# Mutating a minibinder against phosphonoacetate hydrolase

Target, phosphonoacetate hydrolase: MSIEATMLQRCESKCELCGADAPLTAYAVPPHGHVTVDYGIMVCDKCLGEIEDPKDINHWRCLSDSMWSQVVPVQVTAWRQLTRLNSESWAQDALDMMYMEEETKNWAMQGMSADDKPFDVNGAELKKGDDVTVIKDLPIKGSTQVIKQGTVIRGIALTDDPKLISGKVNGGQSMYVIAEYCRKK

Starting binder: QSVLERVEALFRELKEAARRGDRRKAKELFKELVREYLRNPSPELRRIFEDIKEFFYDYYNRSRQ

All structures and binding effects here are computed predictions rather than measurements.

## R46Y, K53Y and Y60Q

On binder helix 3, R46 hydrogen-bonds to target Q70, K53 touches target W68, and Y60 contacts target D93 and D96. Which should bind more tightly, this mutant or the starting design?

Result: The starting design, by a wide predicted margin. The mutant cannot be placed reliably, and no single mutation can be blamed.

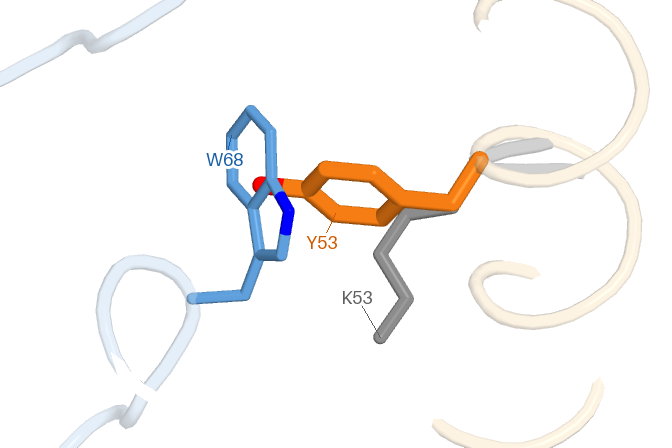
K53Y overlaid on the earlier pose, with the old side chain gray, the new one orange and target W68 blue. Dashes in these pictures mark polar contacts in a single prediction; the description keeps to bonds found in a majority of the models.

## R35L and F49R

Binder R35, on helix 2, rests against target Y99; F49, on helix 3, meets target W68. Is predicted binding increased, decreased or unchanged?

Result: Greatly decreased, with no dependable pose. Placing a charge in an aromatic contact may be costly, though either mutation could be responsible.

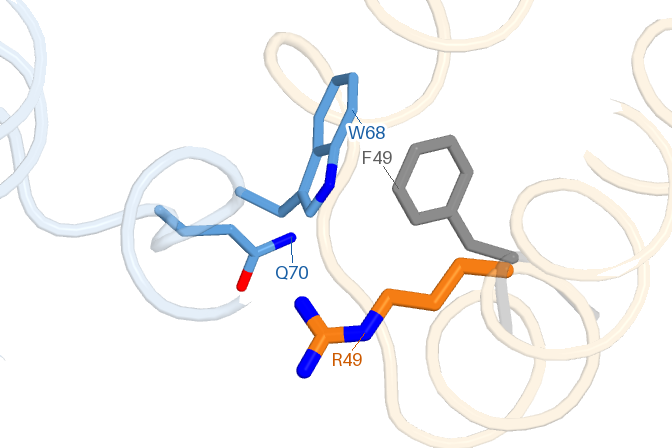
F49R overlaid on the earlier pose, near target W68 and Q70.

## R35F

Here only binder R35, the neighbor of target Y99, changes. Does phenylalanine damage binding?

Result: It does; predicted binding suffers badly, and placement is uncertain. Arginine's flexibility and charge may suit this spot near acidic target E101.

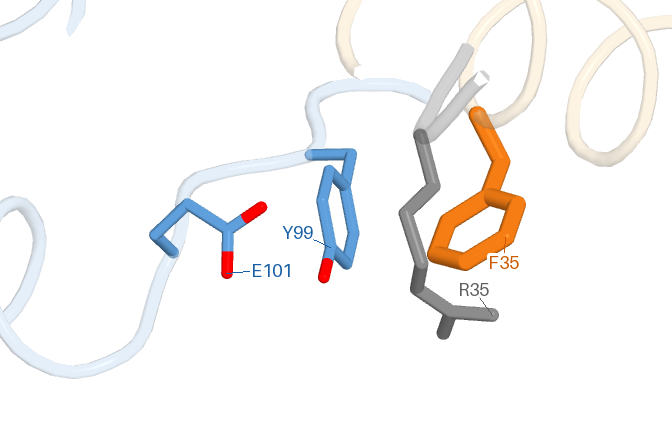
R35F beside target Y99 and E101.

## F30D, K53E and Y60L

Binder F30, on helix 2, joins K53 against target W68, while Y60 meets target D93 and D96. Is this mutant a gain, a loss or neutral?

Result: A large predicted loss, without a trustworthy pose. Two new carboxylates plausibly suit the nonpolar tryptophan face poorly, but Y60L may contribute.

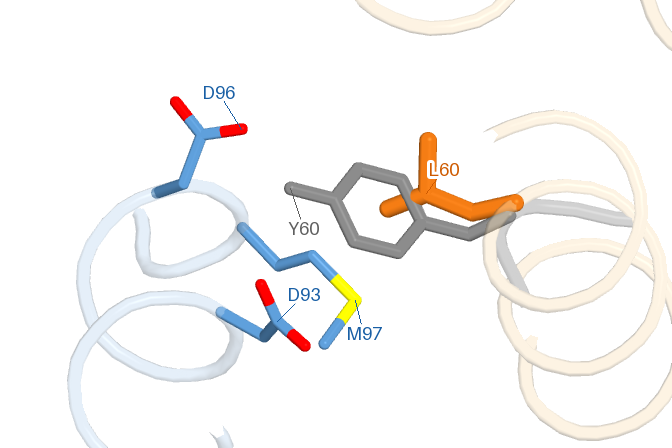
Y60L overlaid on the earlier pose, near target D93, D96 and M97.

## Y60K

Binder Y60 leans on target D93 and hydrogen-bonds to D96. Which should bind more tightly, the lysine mutant or the running best?

Result: The running best is predicted to, by far. The mutant has no clear placement, suggesting that positive charge cannot replace tyrosine's ring and hydroxyl, even beside aspartates.

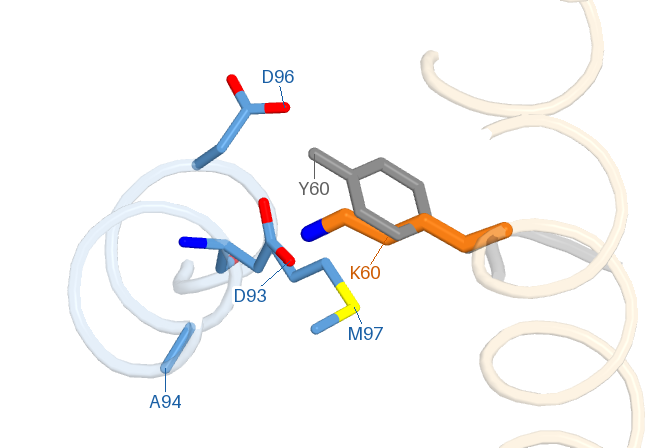
Y60K overlaid on the earlier pose, near target D93, D96 and M97.

## Y37Q and R46L

Binder Y37, on helix 2, touches target Q70 and bonds to it through its backbone; R46 also hydrogen-bonds to Q70. Does predicted binding rise, fall or hold?

Result: It falls sharply. No reliable complex shows why, although weaker support around Q70 is plausible.

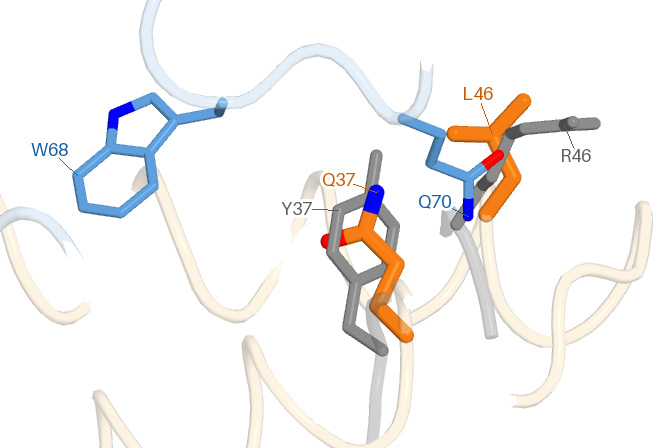
Y37Q and R46L beside target W68 and Q70.

## R35M, R39K and F49T

Binder R35 and F49 contact target Y99 and W68 respectively, and R39, on helix 2, forms a salt bridge with target E101. Do these mutations harm binding?

Result: They do; predicted binding suffers greatly, leaving the pose unresolved. Lysine keeps the charge, so lost packing elsewhere is a reasonable guess.

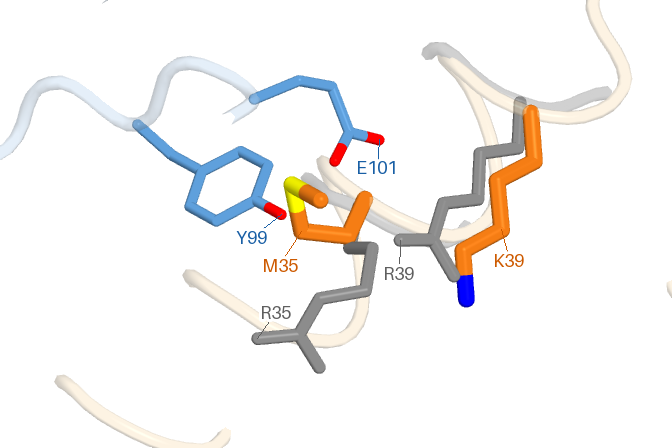
R35M and R39K overlaid on the earlier pose, near target Y99 and E101.

## F49H, Y57H and R64V

On binder helix 3, F49 touches target W68, and R64 pairs with target D93. Binder Y57 lies against target W68 and M97, hydrogen-bonding to W68 and the S64 backbone. Gain, loss or neutral?

Result: A large predicted loss. With three mutations and no credible pose, the cause stays open.

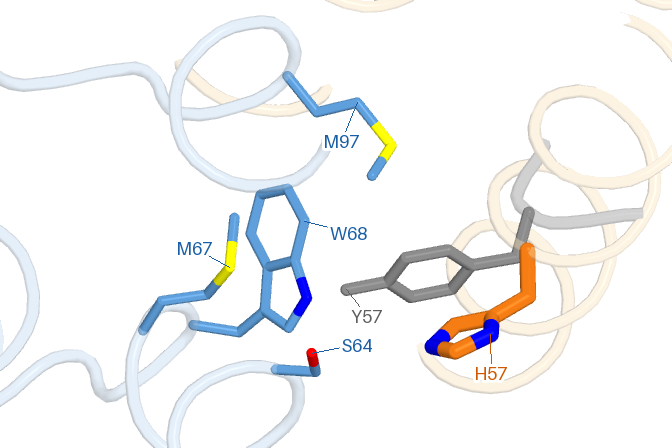
Y57H overlaid on the earlier pose, near target S64, W68 and M97.

## F56Y

Binder F56, on helix 3, sits against target M97. Which should bind more tightly, the tyrosine mutant or the running best?

Result: The mutant is predicted to, and it becomes the running best. Y56 keeps the M97 contact, and the contacts do not explain why adding a hydroxyl helps.

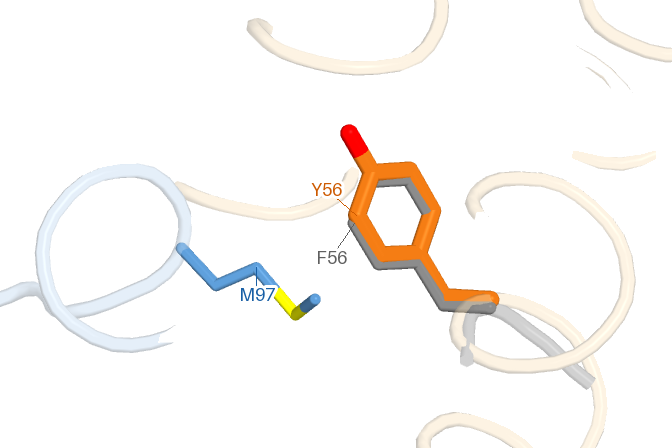
F56Y beside target M97.

## K31H and K53R

Binder K31, on helix 2, touches target M97 and hydrogen-bonds to the D96 and M98 backbones. Binder K53 rests on target W68. Is predicted binding increased, decreased or unchanged?

Result: Increased, and both mutations carry forward. H31 bonds to the target's M97 backbone and touches Y99. R53 retains W68 and adds a salt bridge to target D65, perhaps through its longer reach. Binder K27 and Y60 also gain contacts with target D96. Either mutation could drive the improvement.

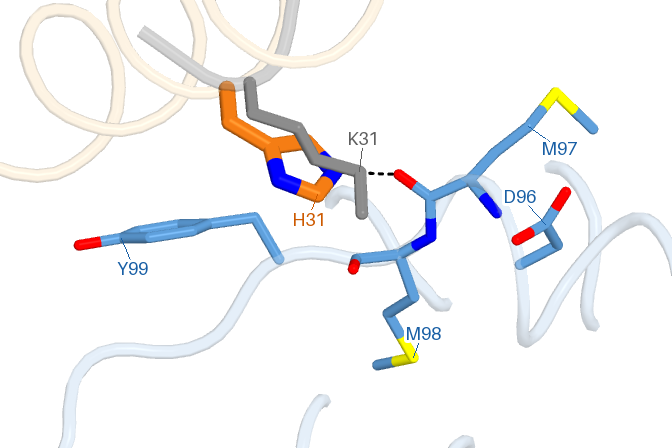
K31H beside target D96, M97, M98 and Y99.

## F30L, H31V and Y56E

Binder F30 meets target W68, H31 engages target M97 and Y99, and Y56 touches M97. Does replacing these rings damage binding?

Result: It does; predicted binding drops steeply, with no convincing placement. Smaller side chains and a charge beside methionine may together undermine packing.

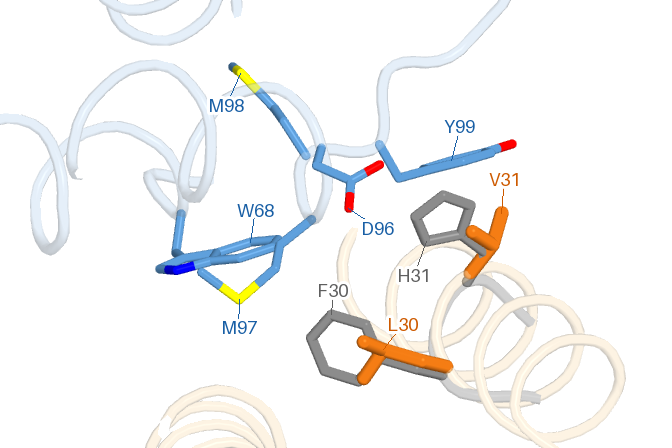
H31V and F30L overlaid on the earlier pose, near target W68, M97 and Y99.

## R46M and Y57A

Binder R46 now only grazes target Q70, while Y57 touches target W68 and M97 and hydrogen-bonds to S64 and W68. Gain, loss or neutral?

Result: Roughly neutral in the prediction, so the running best stands. M46 still grazes Q70, and A57 merely brushes M97. Y57's hydrogen bonds seem dispensable, unless R46M offsets their loss.

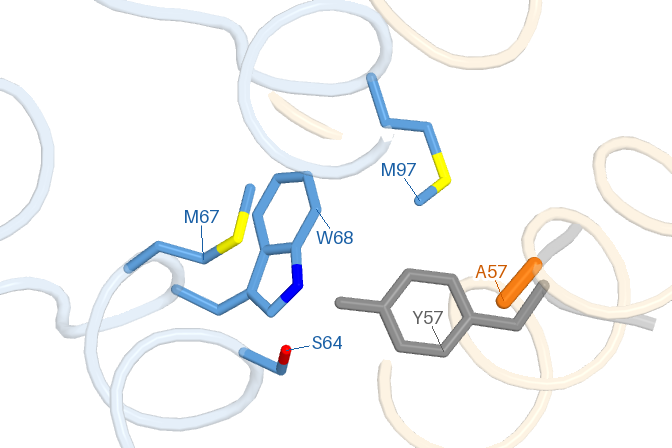
Y57A beside target S64, W68 and M97.

## V34A, Y57V and N61Y

Binder V34, on helix 2, touches target W68 and Y99. On helix 3, Y57 contacts target S64, W68 and M97, while binder N61 has no lasting target partner. Which should bind more tightly, this mutant or the running best?

Result: The prediction favors the mutant, and all three mutations carry forward. A34 keeps Y99, V57 keeps M97, and Y61 lies against target D93 and hydrogen-bonds to it. Binder R64 loses its D93 salt bridge. The new tyrosine may strengthen this edge while smaller residues ease the fit, but their effects are not separated.

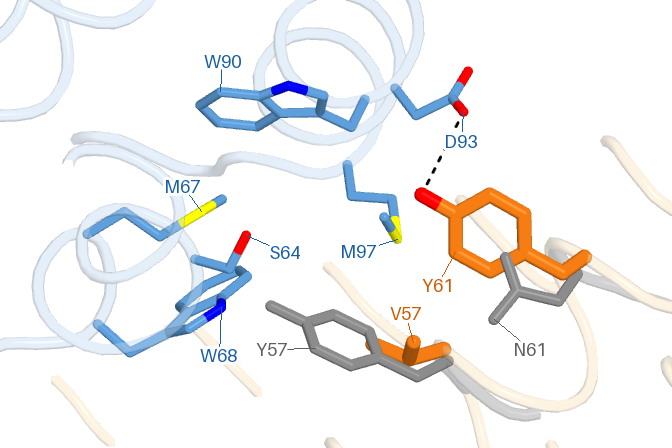
Y57V and N61Y beside target W68, W90, D93 and M97.

## P41L and R53A

Binder P41, in a loop, skims target Q70; R53 pairs with target D65 and rests on W68. Does predicted binding rise, fall or hold?

Result: It falls. Binder L41 and the N40 backbone gain contacts with Q70, but A53 makes no steady contact. Losing arginine's interactions probably outweighs the additions.

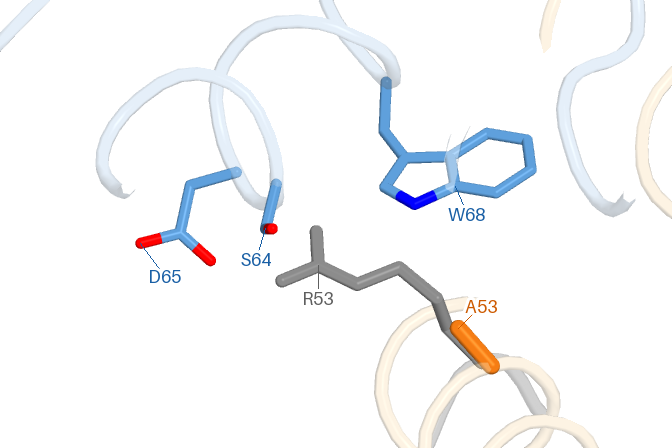
R53A beside target S64, D65 and W68.

## Y37L and R53L

Binder Y37 contacts target Q70 and now hydrogen-bonds to the W68 backbone; binder R53 spans target D65 and W68. Do two leucines damage binding?

Result: They do; predicted binding suffers. L37 keeps Q70 but loses the W68 bond, and L53 keeps W68 without the salt bridge. Elsewhere, binder R46 and R64 gain polar contacts, while Y60 loses a bond to target D93. Nonpolar packing alone seems insufficient at one or both positions.

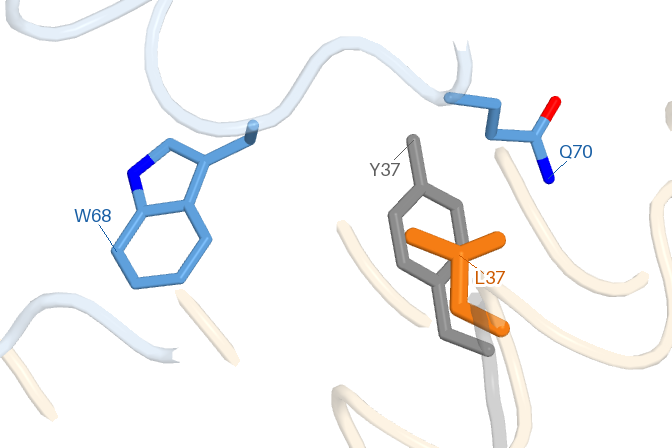
Y37L beside target W68 and Q70.

## P41Q, R53V and Y60A

Binder P41 skims target Q70, and R53 engages target D65 and W68. Binder Y60 covers target D93, D96 and M97, hydrogen-bonding to both aspartates. Gain, loss or neutral?

Result: A large predicted loss. Q41 still skims Q70, V53 hardly reaches W68, and A60 disengages. Binder H31, Y37 and Y61 lose hydrogen bonds, despite added packing along helix 2. Shortening two well-connected side chains likely unsettles the wider interface.

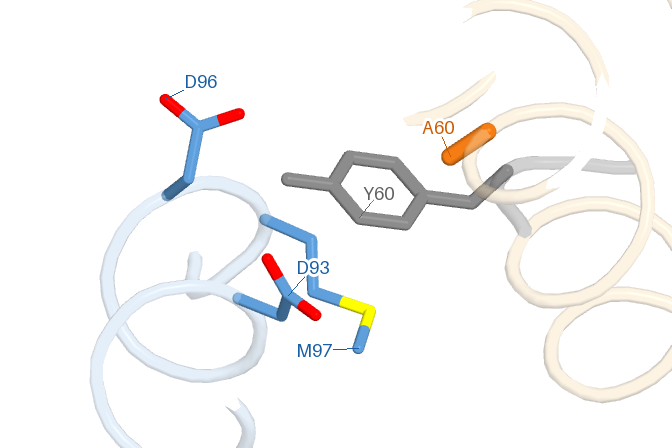
Y60A beside target D93, D96 and M97.

## The final design

The overall best carries K31H, V34A, K53R, F56Y, Y57V and N61Y. It has a confidently modelled interface and is predicted to bind far better than the start.

Final binder: QSVLERVEALFRELKEAARRGDRRKAKELFHELAREYLRNPSPELRRIFEDIREFYVDYYYRSRQ

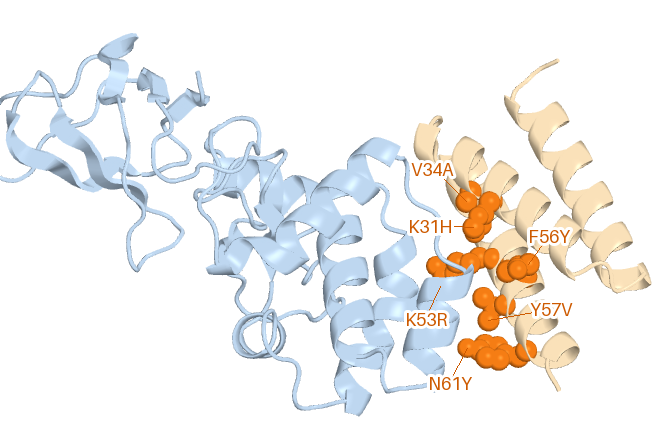
The final complex, with the target pale blue, the binder pale orange and mutated side chains as orange spheres.

## What this target wants

The predictions favor packing against target W68, M97 and Y99, supplied by rings at binder F30, H31, F49 and Y56. Small nonpolar residues fit at binder positions 34 and 57, at least alongside Y61.

Around this core, they favor polar partners. Binder K27, R39 and R53 pair with target D96, E101 and D65 respectively. Binder Y60 and Y61 offer rings and hydrogen bonds to target D93, and binder Y37 engages target W68 and Q70.

The clearest changes to avoid are R35F and Y60K, each very damaging alone in the models, so arginine and tyrosine are preferred there. Combined mutants also caution, less directly, against removing the rings at 30, 37 and 49 or replacing R53 with a short nonpolar side chain.